# Designing a nanobody against an SseB N-terminal domain protein

The target is an SseB protein N-terminal domain-containing protein from Rubrobacteraceae.

Target sequence: MFEYLQGDEGYVLLGRMEGNVPGYLSYSADEGEVVCVFRGAAEAEEFYMHWRARIPGEGWGAVRPSTEDLIRVLENFDLVSVSPKPNPGVTEYLYTVEDFVRTLREPR

Starting nanobody, numbered sequentially along its chain: EVQLVESGGGLVQAGGSLGLSCSASGLTVRKYNMGWYRQAPGKQREFVARISRSGSTRYADTVKGRFTISRDNAKNTVYLQMNSLKPEDTAVYYCSSKGGWSDPYWGQGTLVTVSS

A model of the two together, with the target as the first chain:
């Protein structure tokens, strides 16, 4: 398994290009825009395949930004869902972007 | 069918103020997370402000304390009040709306020029 490398791989987003503009998979909650982040490409792909009938657009793929680039992307959103489950009945925990960015800047 | 129409852009001196409006048709702003983004020449579009369905607001650090987003559900309109304007605020400002997993709807944009 990947335990020894898990912290070194960084987070994965689902992204696509709409024309020349990059976009990242997100959904609207009552409290704001939620971006989905994943611990690996396989996890991201599983989530996409479960929800693909409801996710508009084509060309979605896994993207693994540097931590610095991830922080810049996150500024466009309000909340972060880490490793969201494909099961729609599962209540998911949401970070504020501020709290999540704080975890990215801590040494570990 | 869905249209977002921005208005209120123009030329303003640094330190001045300007109010933008976004009138929506084909959707009900109460049901959407509404936002403002901007794009300066040669740069990527960047987030400015958002007001969620529940009324929570969020601002980019570069505009916090100077800009205020608000919504009038009865007029189906979203506003951006911009105070203490700086030349770096010069950009085309876009209204956006998003519900669910879809890409946002975007308006055509309104140009704001802040002269020094």
């Amino acid at each position: 398994m990947f335990e020894y490398l898990q912290g070194d791989e960084g987070y994965v987003l689902l992204g696509r290009m709409e024309g020349n503009v990059p976009g990242y998979l997100s959904y609207s909650a009552d409290e704001g825009e939620v971006v989905c982040v994943f611990r690996g490409a396989a996890e991201a792909e599983e989530f996409y395949m479960h929800w693909r009938a409801r996710i508009p657009g084509e060309g979605w793929g896994a993207v693994r930004p540097s931590t610095e680039d991830l922080i810049r992307v996150l500024e466009n959103f309000d909340l972060v869902s880490v490793s969201p489950k494909p099961n729609p009945g599962v209540t998911e925990y949401l970070y504020t972007v501020e709290d999540f960015v704080r975890t990215l800047r801590e040494p570990r | 069918e869905v249209q977002l129409v921005e208005s209120g852009g123009g030329l303003v001196q640094a330190g001045g103020s300007l109010g933008l409006s976004c009138s929506a048709s084909g959707l009900t702003v109460r049901k959407y997370n509404m936002g403002w983004y901007r794009q300066a020449p040669g740069k990527q579009r960047e987030f400015v402000a958002r007001i969620s369905r529940s009324g929570s607001t969020r601002y980019a650090d570069t505009v916090k304390g100077r800009f205020t987003i608000s919504r009038d559900n009865a007029k189906n309109t979203v506003y951006l009040q911009m105070n203490s304007l700086k030349p770096e605020d010069t950009a085309v400002y876009y209204c956006s709306s998003k519900g669910g997993w879809s890409d946002p709807y975007w308006g055509q944009g309104t140009l704001v020029t802040v002269s020094s």

All structures and binding effects described here come from a prediction model, not from experiments.

## CDR2 and the acidic surface

The first design introduces p.Ser52Tyr into CDR2 of the starting nanobody, our initial reference, and is far less likely to bind, by the model. Ser52 rests against the target's Glu31 and hydrogen-bonds to the backbone of its Asp30. With tyrosine, the model cannot place the nanobody reliably. The ring is probably too large for a position so close to the target loop.

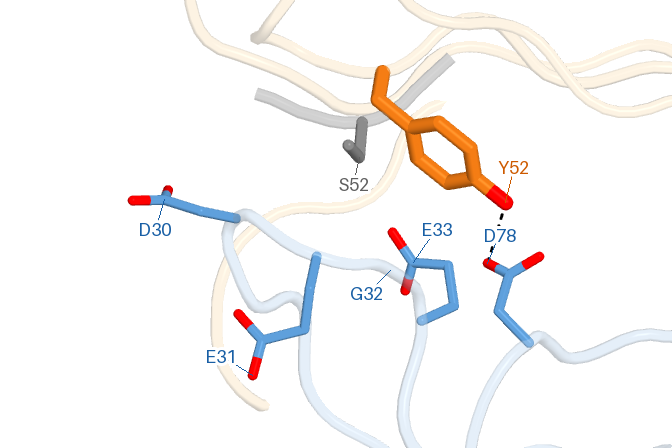
Close-up of p.Ser52Tyr with target Asp30, Glu31 and Glu33; the old side chain is gray, the new one orange and target residues blue. The close-ups each come from a single predicted structure, whose polar contacts are dashed; the text goes by what most predictions agree on, which may be fewer bonds.

Further along CDR2, p.Arg58Gly is predicted to weaken binding. The arginine forms a salt bridge with target Asp78 and lies against Glu75 and Phe77, hydrogen-bonding to their backbones. Glycine only grazes Asp78, and the nanobody's Arg50 also stops packing there. A long, positive side chain seems well suited to this acidic patch.

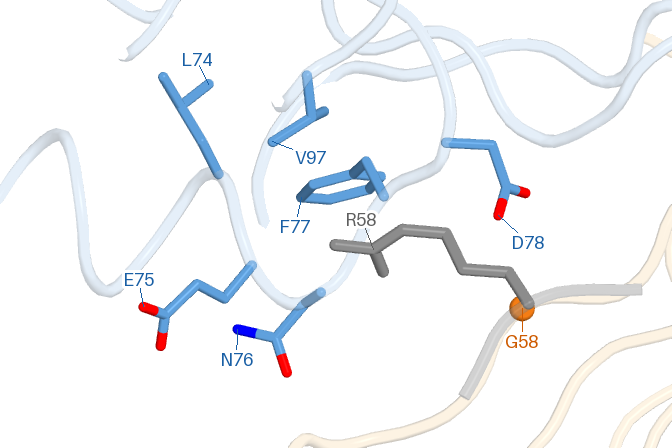
The p.Arg58Gly site with target Glu75, Phe77 and Asp78.

With p.Arg50Ala, the design is predicted to bind much more weakly. Arg50 packs against target Glu33 and Asp78, pairs its charge with Asp78 and hydrogen-bonds to the backbone of Asn76. Alanine makes no lasting contact. In CDR3, Lys98 and Asp103 lose their salt bridges too, suggesting that Arg50 helps position the whole nanobody.

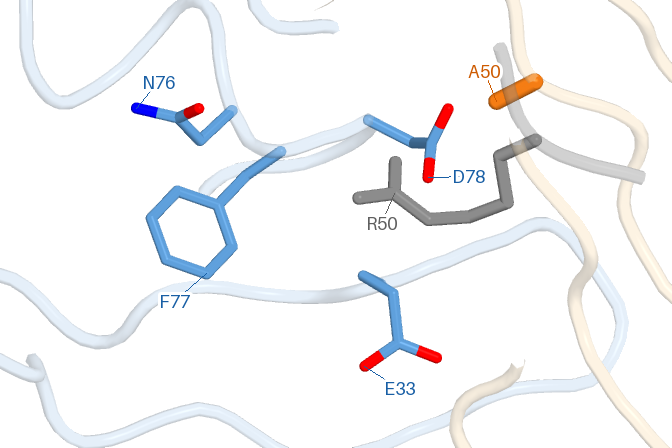
The p.Arg50Ala site with target Glu33, Asn76 and Asp78.

Combining p.Ser52Ala and p.Thr57Ile in CDR2 is predicted to strengthen binding, and this design becomes the reference. Alanine gives up serine's hydrogen bond to target Asp30 but still nestles against Glu31. Neither threonine nor isoleucine at 57 touches the target consistently. The contacts do not explain the gain, and this design alone cannot assign it to either mutation.

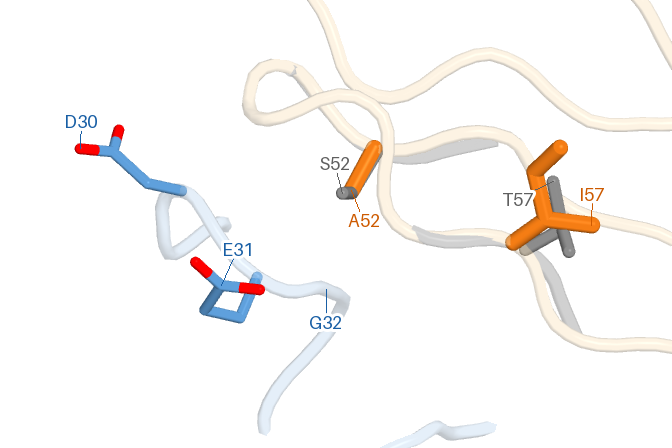
Close-up of p.Ser52Ala and p.Thr57Ile with target Asp30, Glu31 and Gly32.

## The loops along the target's Tyr27–Ala29 strand

In CDR3, p.Gly100Thr with p.Trp101Tyr scores below the reference in predicted binding. Gly100 makes a backbone-to-backbone hydrogen bond with target Ser28, which threonine merely brushes. Trp101 spreads over the target's Leu25, Ser26, Tyr27, Cys36 and Phe47, whereas the smaller tyrosine ring retains only Tyr27. Either the lost strand pairing or the reduced hydrophobic packing could be responsible.

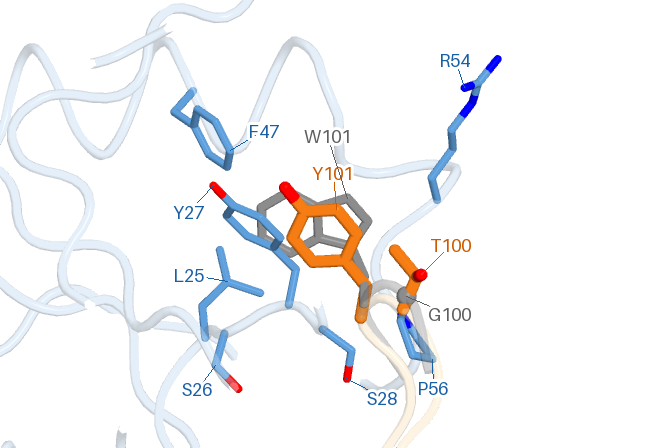
Close-up of p.Gly100Thr and p.Trp101Tyr with target Leu25, Tyr27, Ser28 and Phe47.

The design carrying p.Arg53Ala in CDR2 and p.Gly99Ser in CDR3 is less likely to bind, by the model. Arg53 holds target Asp30 through packing, a salt bridge and a backbone hydrogen bond, and also bonds to the backbone of Ser28. Alanine scarcely reaches Asp30. Position 99 stays at the fringe of target Ser28 with either residue. The larger visible change is at 53, though the mutations are not tested separately.

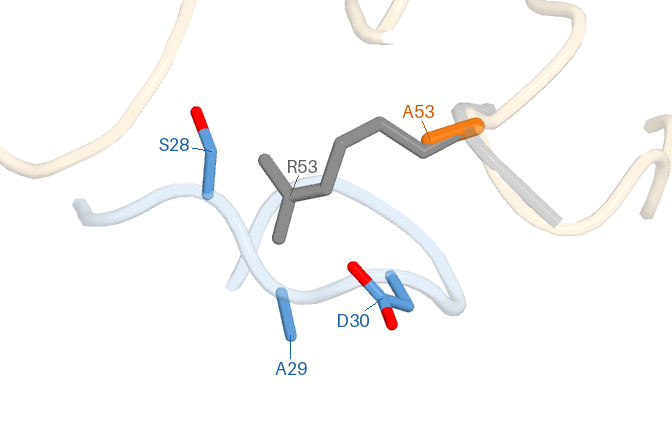
The p.Arg53Ala site with target Ser28, Ala29 and Asp30.

Next, p.Ser102Gln in CDR3 is predicted to bind more tightly, making it the new reference, with Ala52 and Ile57 retained. Serine skims target Pro56, and the longer glutamine skims both Pro56 and Arg54, while the nanobody's Trp101 loses its packing against target Cys36. Such light contacts offer no clear explanation for the gain.

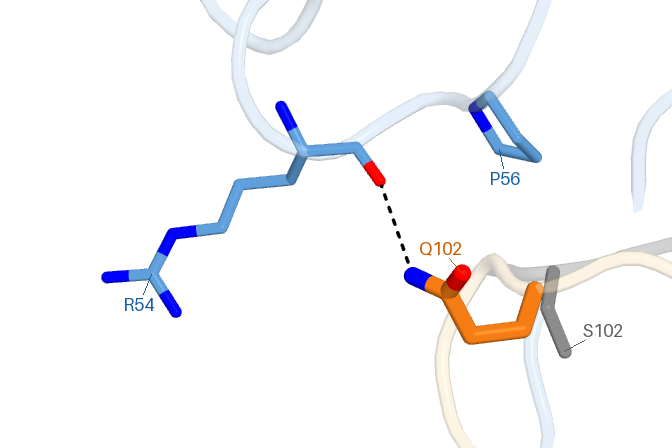
The p.Ser102Gln site with target Arg54 and Pro56.

Together, p.Asn33Ser in CDR1 and p.Ser56Asp in CDR2 are predicted to weaken binding sharply. Asn33 packs on target Gly32 and hydrogen-bonds to Glu33 and to the backbones of Ala29 and Gly32; the shorter serine keeps only the Glu33 bond. Ser56 hydrogen-bonds to target Glu31, while aspartate hardly meets it and brings a like charge nearby. The nanobody's Ser54 loses its bond to Glu31 as well. Both lost reach and repulsion are plausible causes.

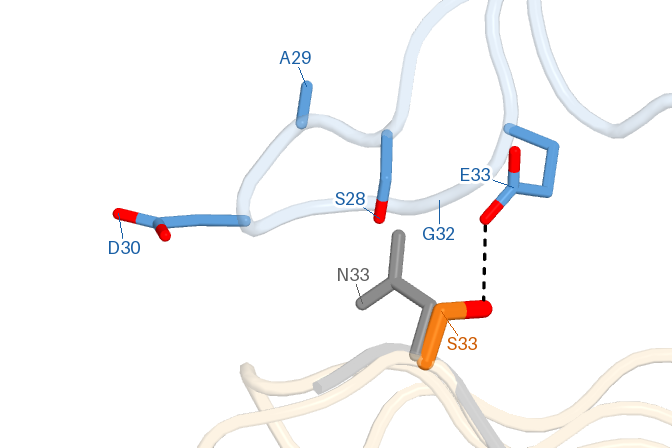
The p.Asn33Ser site with target Ala29, Gly32 and Glu33.

Back in CDR3, p.Gly100Leu scores far below the reference in predicted binding. Leucine packs against target Tyr27, but glycine's backbone hydrogen bonding to Ser28 disappears. Nearby, the nanobody's Lys98 loses its hydrogen bond to target Ser28 and its salt bridge with Glu33. The added side chain appears to disturb how CDR3 lies along the strand.

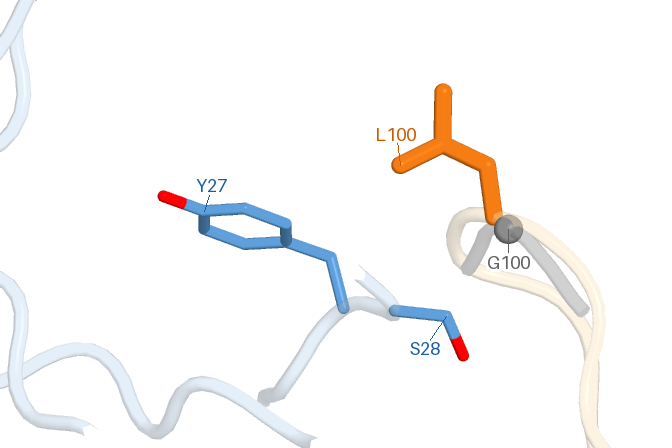
The p.Gly100Leu site with target Tyr27 and Ser28.

## Contacts around target Asp78 and Ser28

The mutation p.Arg50Lys makes the nanobody much less likely to bind, by the model. Lysine preserves the packing and salt bridge with target Asp78, yet lacks arginine's contact with Glu33 and its hydrogen bond to the Asn76 backbone. Positive charge alone is apparently insufficient. Arginine's flat guanidinium group can donate hydrogen bonds in several directions, which may let it bridge this site.

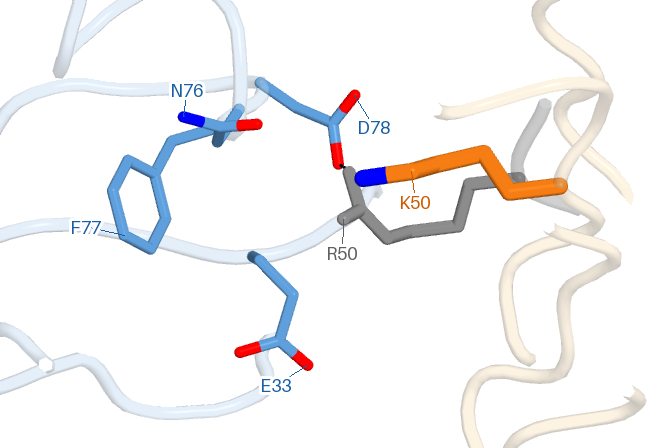
The p.Arg50Lys site with target Glu33, Asn76 and Asp78.

A design with p.Gly100Lys is predicted to bind far more weakly. Lysine keeps the backbone-to-backbone bond with target Ser28, but glycine's additional backbone bond to that residue goes. The nanobody's Lys98 also lets go of Ser28, and its Trp101 no longer packs against target Arg54 and Ile55. Again the effect spreads along CDR3.

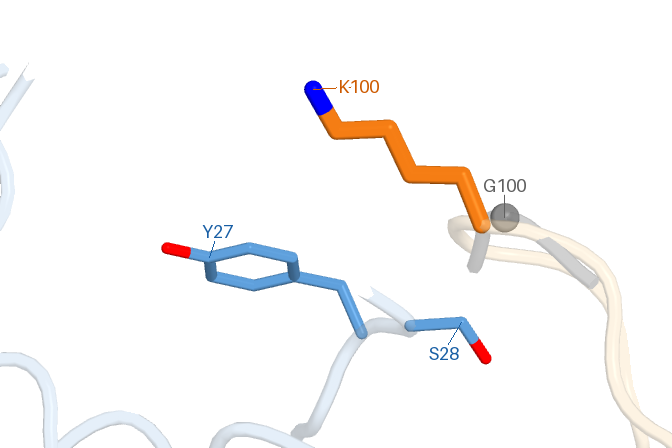
The p.Gly100Lys site with target Tyr27 and Ser28.

The opposite charge, p.Gly100Asp, is predicted to weaken binding greatly. Aspartate gains a salt bridge with target Arg54 and keeps the backbone pairing with Ser28. However, the additional backbone bond to Ser28 is lost, as is the bond from the nanobody's Lys98. Since hydrophobic, positive and negative replacements all fare poorly, the site probably depends on glycine's small size or backbone flexibility.

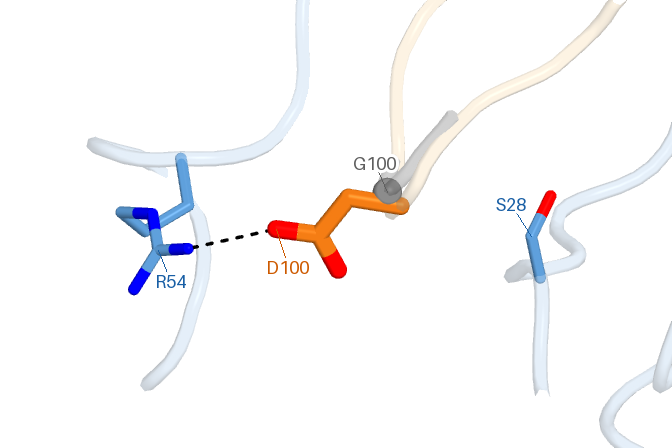
The p.Gly100Asp site with target Ser28 and Arg54.

Pairing p.Ser56His with p.Gly100Leu scores far below the reference in predicted binding. Histidine trades serine's hydrogen bond to target Glu31 for a glancing contact. Leucine again packs on target Tyr27 in place of bonding to Ser28, and the nanobody's Lys98 again parts from Ser28 and Glu33. Leucine alone already causes a large predicted drop, so this says little about histidine.

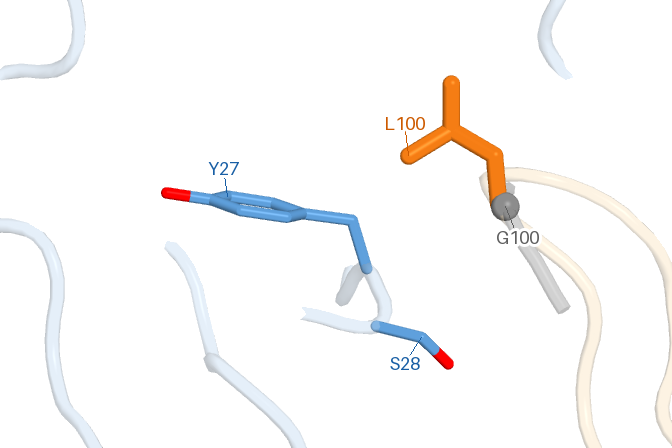
Position 100 of the paired design, showing p.Gly100Leu with target Tyr27 and Ser28.

## CDR2 from Arg50 to Ile57

With p.Arg53Leu, the nanobody is predicted to bind more weakly. Leucine still packs against target Asp30, but the salt bridge and the hydrogen bonds to the backbones of Ser28 and Asp30 are gone. Taken with the earlier alanine design, this suggests that arginine's charge and hydrogen bonding matter here, beyond its bulk.

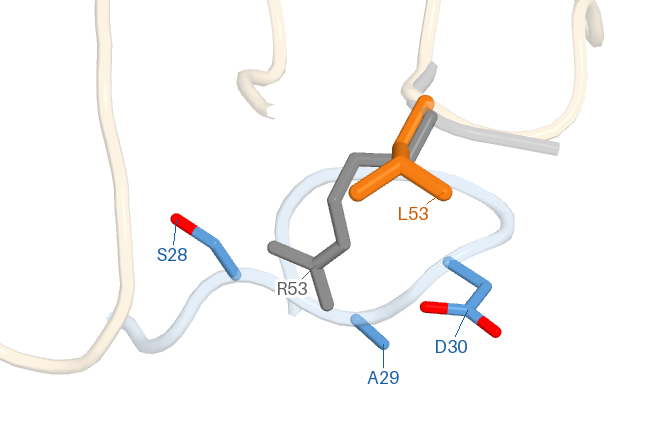
The p.Arg53Leu site with target Ser28, Ala29 and Asp30.

Restoring the starting residue with p.Ile57Thr leaves predicted binding about the same, and the reference keeps Ile57. Neither side chain has a steady partner on the target, although the nanobody's Ser54 stops packing on target Asp30. This indifference points to p.Ser52Ala as the likely source of the earlier paired gain.

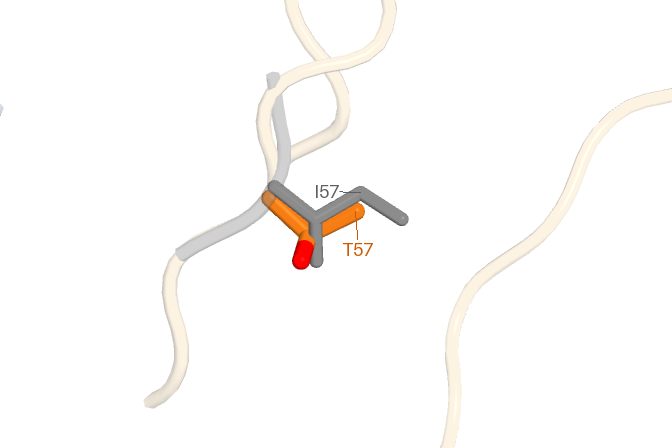
The p.Ile57Thr site, with no target residue close enough to be drawn.

For p.Arg50Ser, the model finds binding far less likely. Serine hydrogen-bonds to target Asp78, but cannot supply arginine's salt bridge and no longer contacts Glu33 or Asn76. The nanobody's Lys98 and Gly100 also lose hydrogen bonds to target Ser28. A short polar group seems no substitute for arginine's reach.

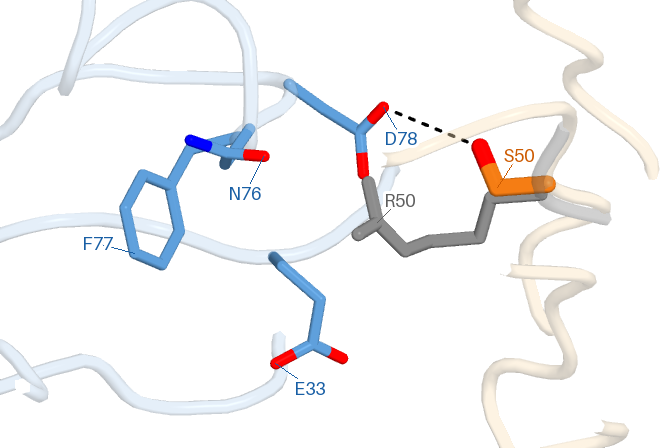
The p.Arg50Ser site with target Glu33, Asn76 and Asp78.

## Charge pairs in CDR3 and CDR2

The CDR3 mutations p.Lys98Asp and p.Asp103Thr together are predicted to weaken binding severely. In the reference, Lys98 forms a salt bridge with target Glu33 and hydrogen-bonds to Ser28 and the Ser26 backbone. Asp103 pairs with target Arg16, though it also sits near the like-charged Glu18. The variant has no dependable pose, so its contacts are unknown. Aspartate at 98 would be expected to repel Glu33, and threonine at 103 cannot form a salt bridge, but their effects cannot be separated.

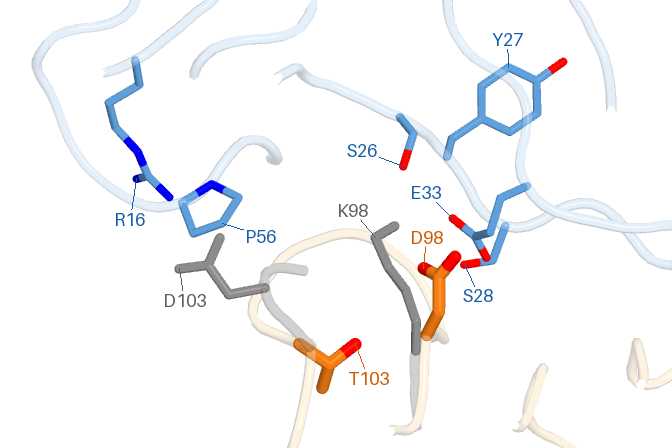
The p.Lys98Asp and p.Asp103Thr variant laid onto the reference's pose, with target Arg16, Ser26, Ser28 and Glu33.

A design combining p.Arg50Gly and p.Asp103Asn is much less likely to bind, by the model. Glycine keeps none of arginine's contacts with target Glu33, Asn76 and Asp78. Asparagine packs on target Pro56, giving up the Arg16 salt bridge along with the like-charge encounter with Glu18. Given the other replacements at 50, losing arginine could account for the drop, leaving the effect at 103 unresolved.

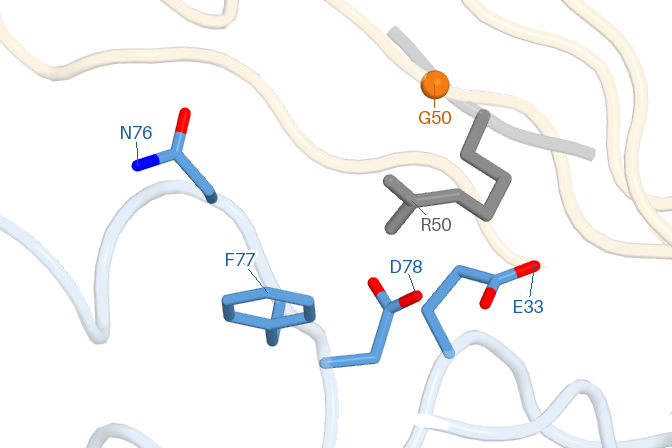
The p.Arg50Gly site with target Glu33, Asn76 and Asp78.

## The whole interface

The best design overall carries p.Ser52Ala, p.Thr57Ile and p.Ser102Gln. It is predicted to bind much more tightly than the starting nanobody, and its interface is modelled with confidence.

Final sequence: EVQLVESGGGLVQAGGSLGLSCSASGLTVRKYNMGWYRQAPGKQREFVARIARSGSIRYADTVKGRFTISRDNAKNTVYLQMNSLKPEDTAVYYCSSKGGWQDPYWGQGTLVTVSS

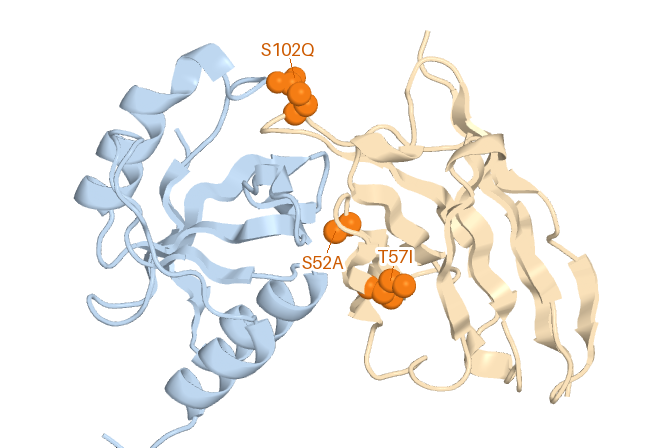
The whole final complex, with the target pale blue, the nanobody pale orange and side chains that differ from the start as orange spheres.

The predictions favor a binder that meets this target's acidic residues with long, positive side chains. Arginine at nanobody position 50 spans target Glu33, Asn76 and Asp78, and even lysine is a poor replacement. Arg53 pairs with target Asp30. Arg58 packs on target Asp78 and, in the final model, forms a salt bridge with target Glu98.

Close to the target backbone, the model prefers small residues: glycine at 100 against the strand at Ser28, and alanine at 52 against Glu31. Glutamine is favored over serine at 102 for unclear reasons, while position 57 accepts threonine or isoleucine.

Other nanobody residues look worth keeping, although they are changed only in pairs. Trp101 covers a largely hydrophobic target patch that includes Leu25, Tyr27, Phe47, Trp51 and Ile55. Lys98 and Asp103 complement target Glu33 and Arg16, respectively, and Asn33 and Ser56 provide neutral hydrogen bonds around the target's Asp30–Glu31 loop.

The predictions argue against a bulky ring at 52, any of the tested side chains at 100, removing the interface arginines and, more tentatively, placing acids beside the target's own. A new salt bridge or hydrophobic contact is not expected to help when it disrupts the hydrogen bonding along the target's strand.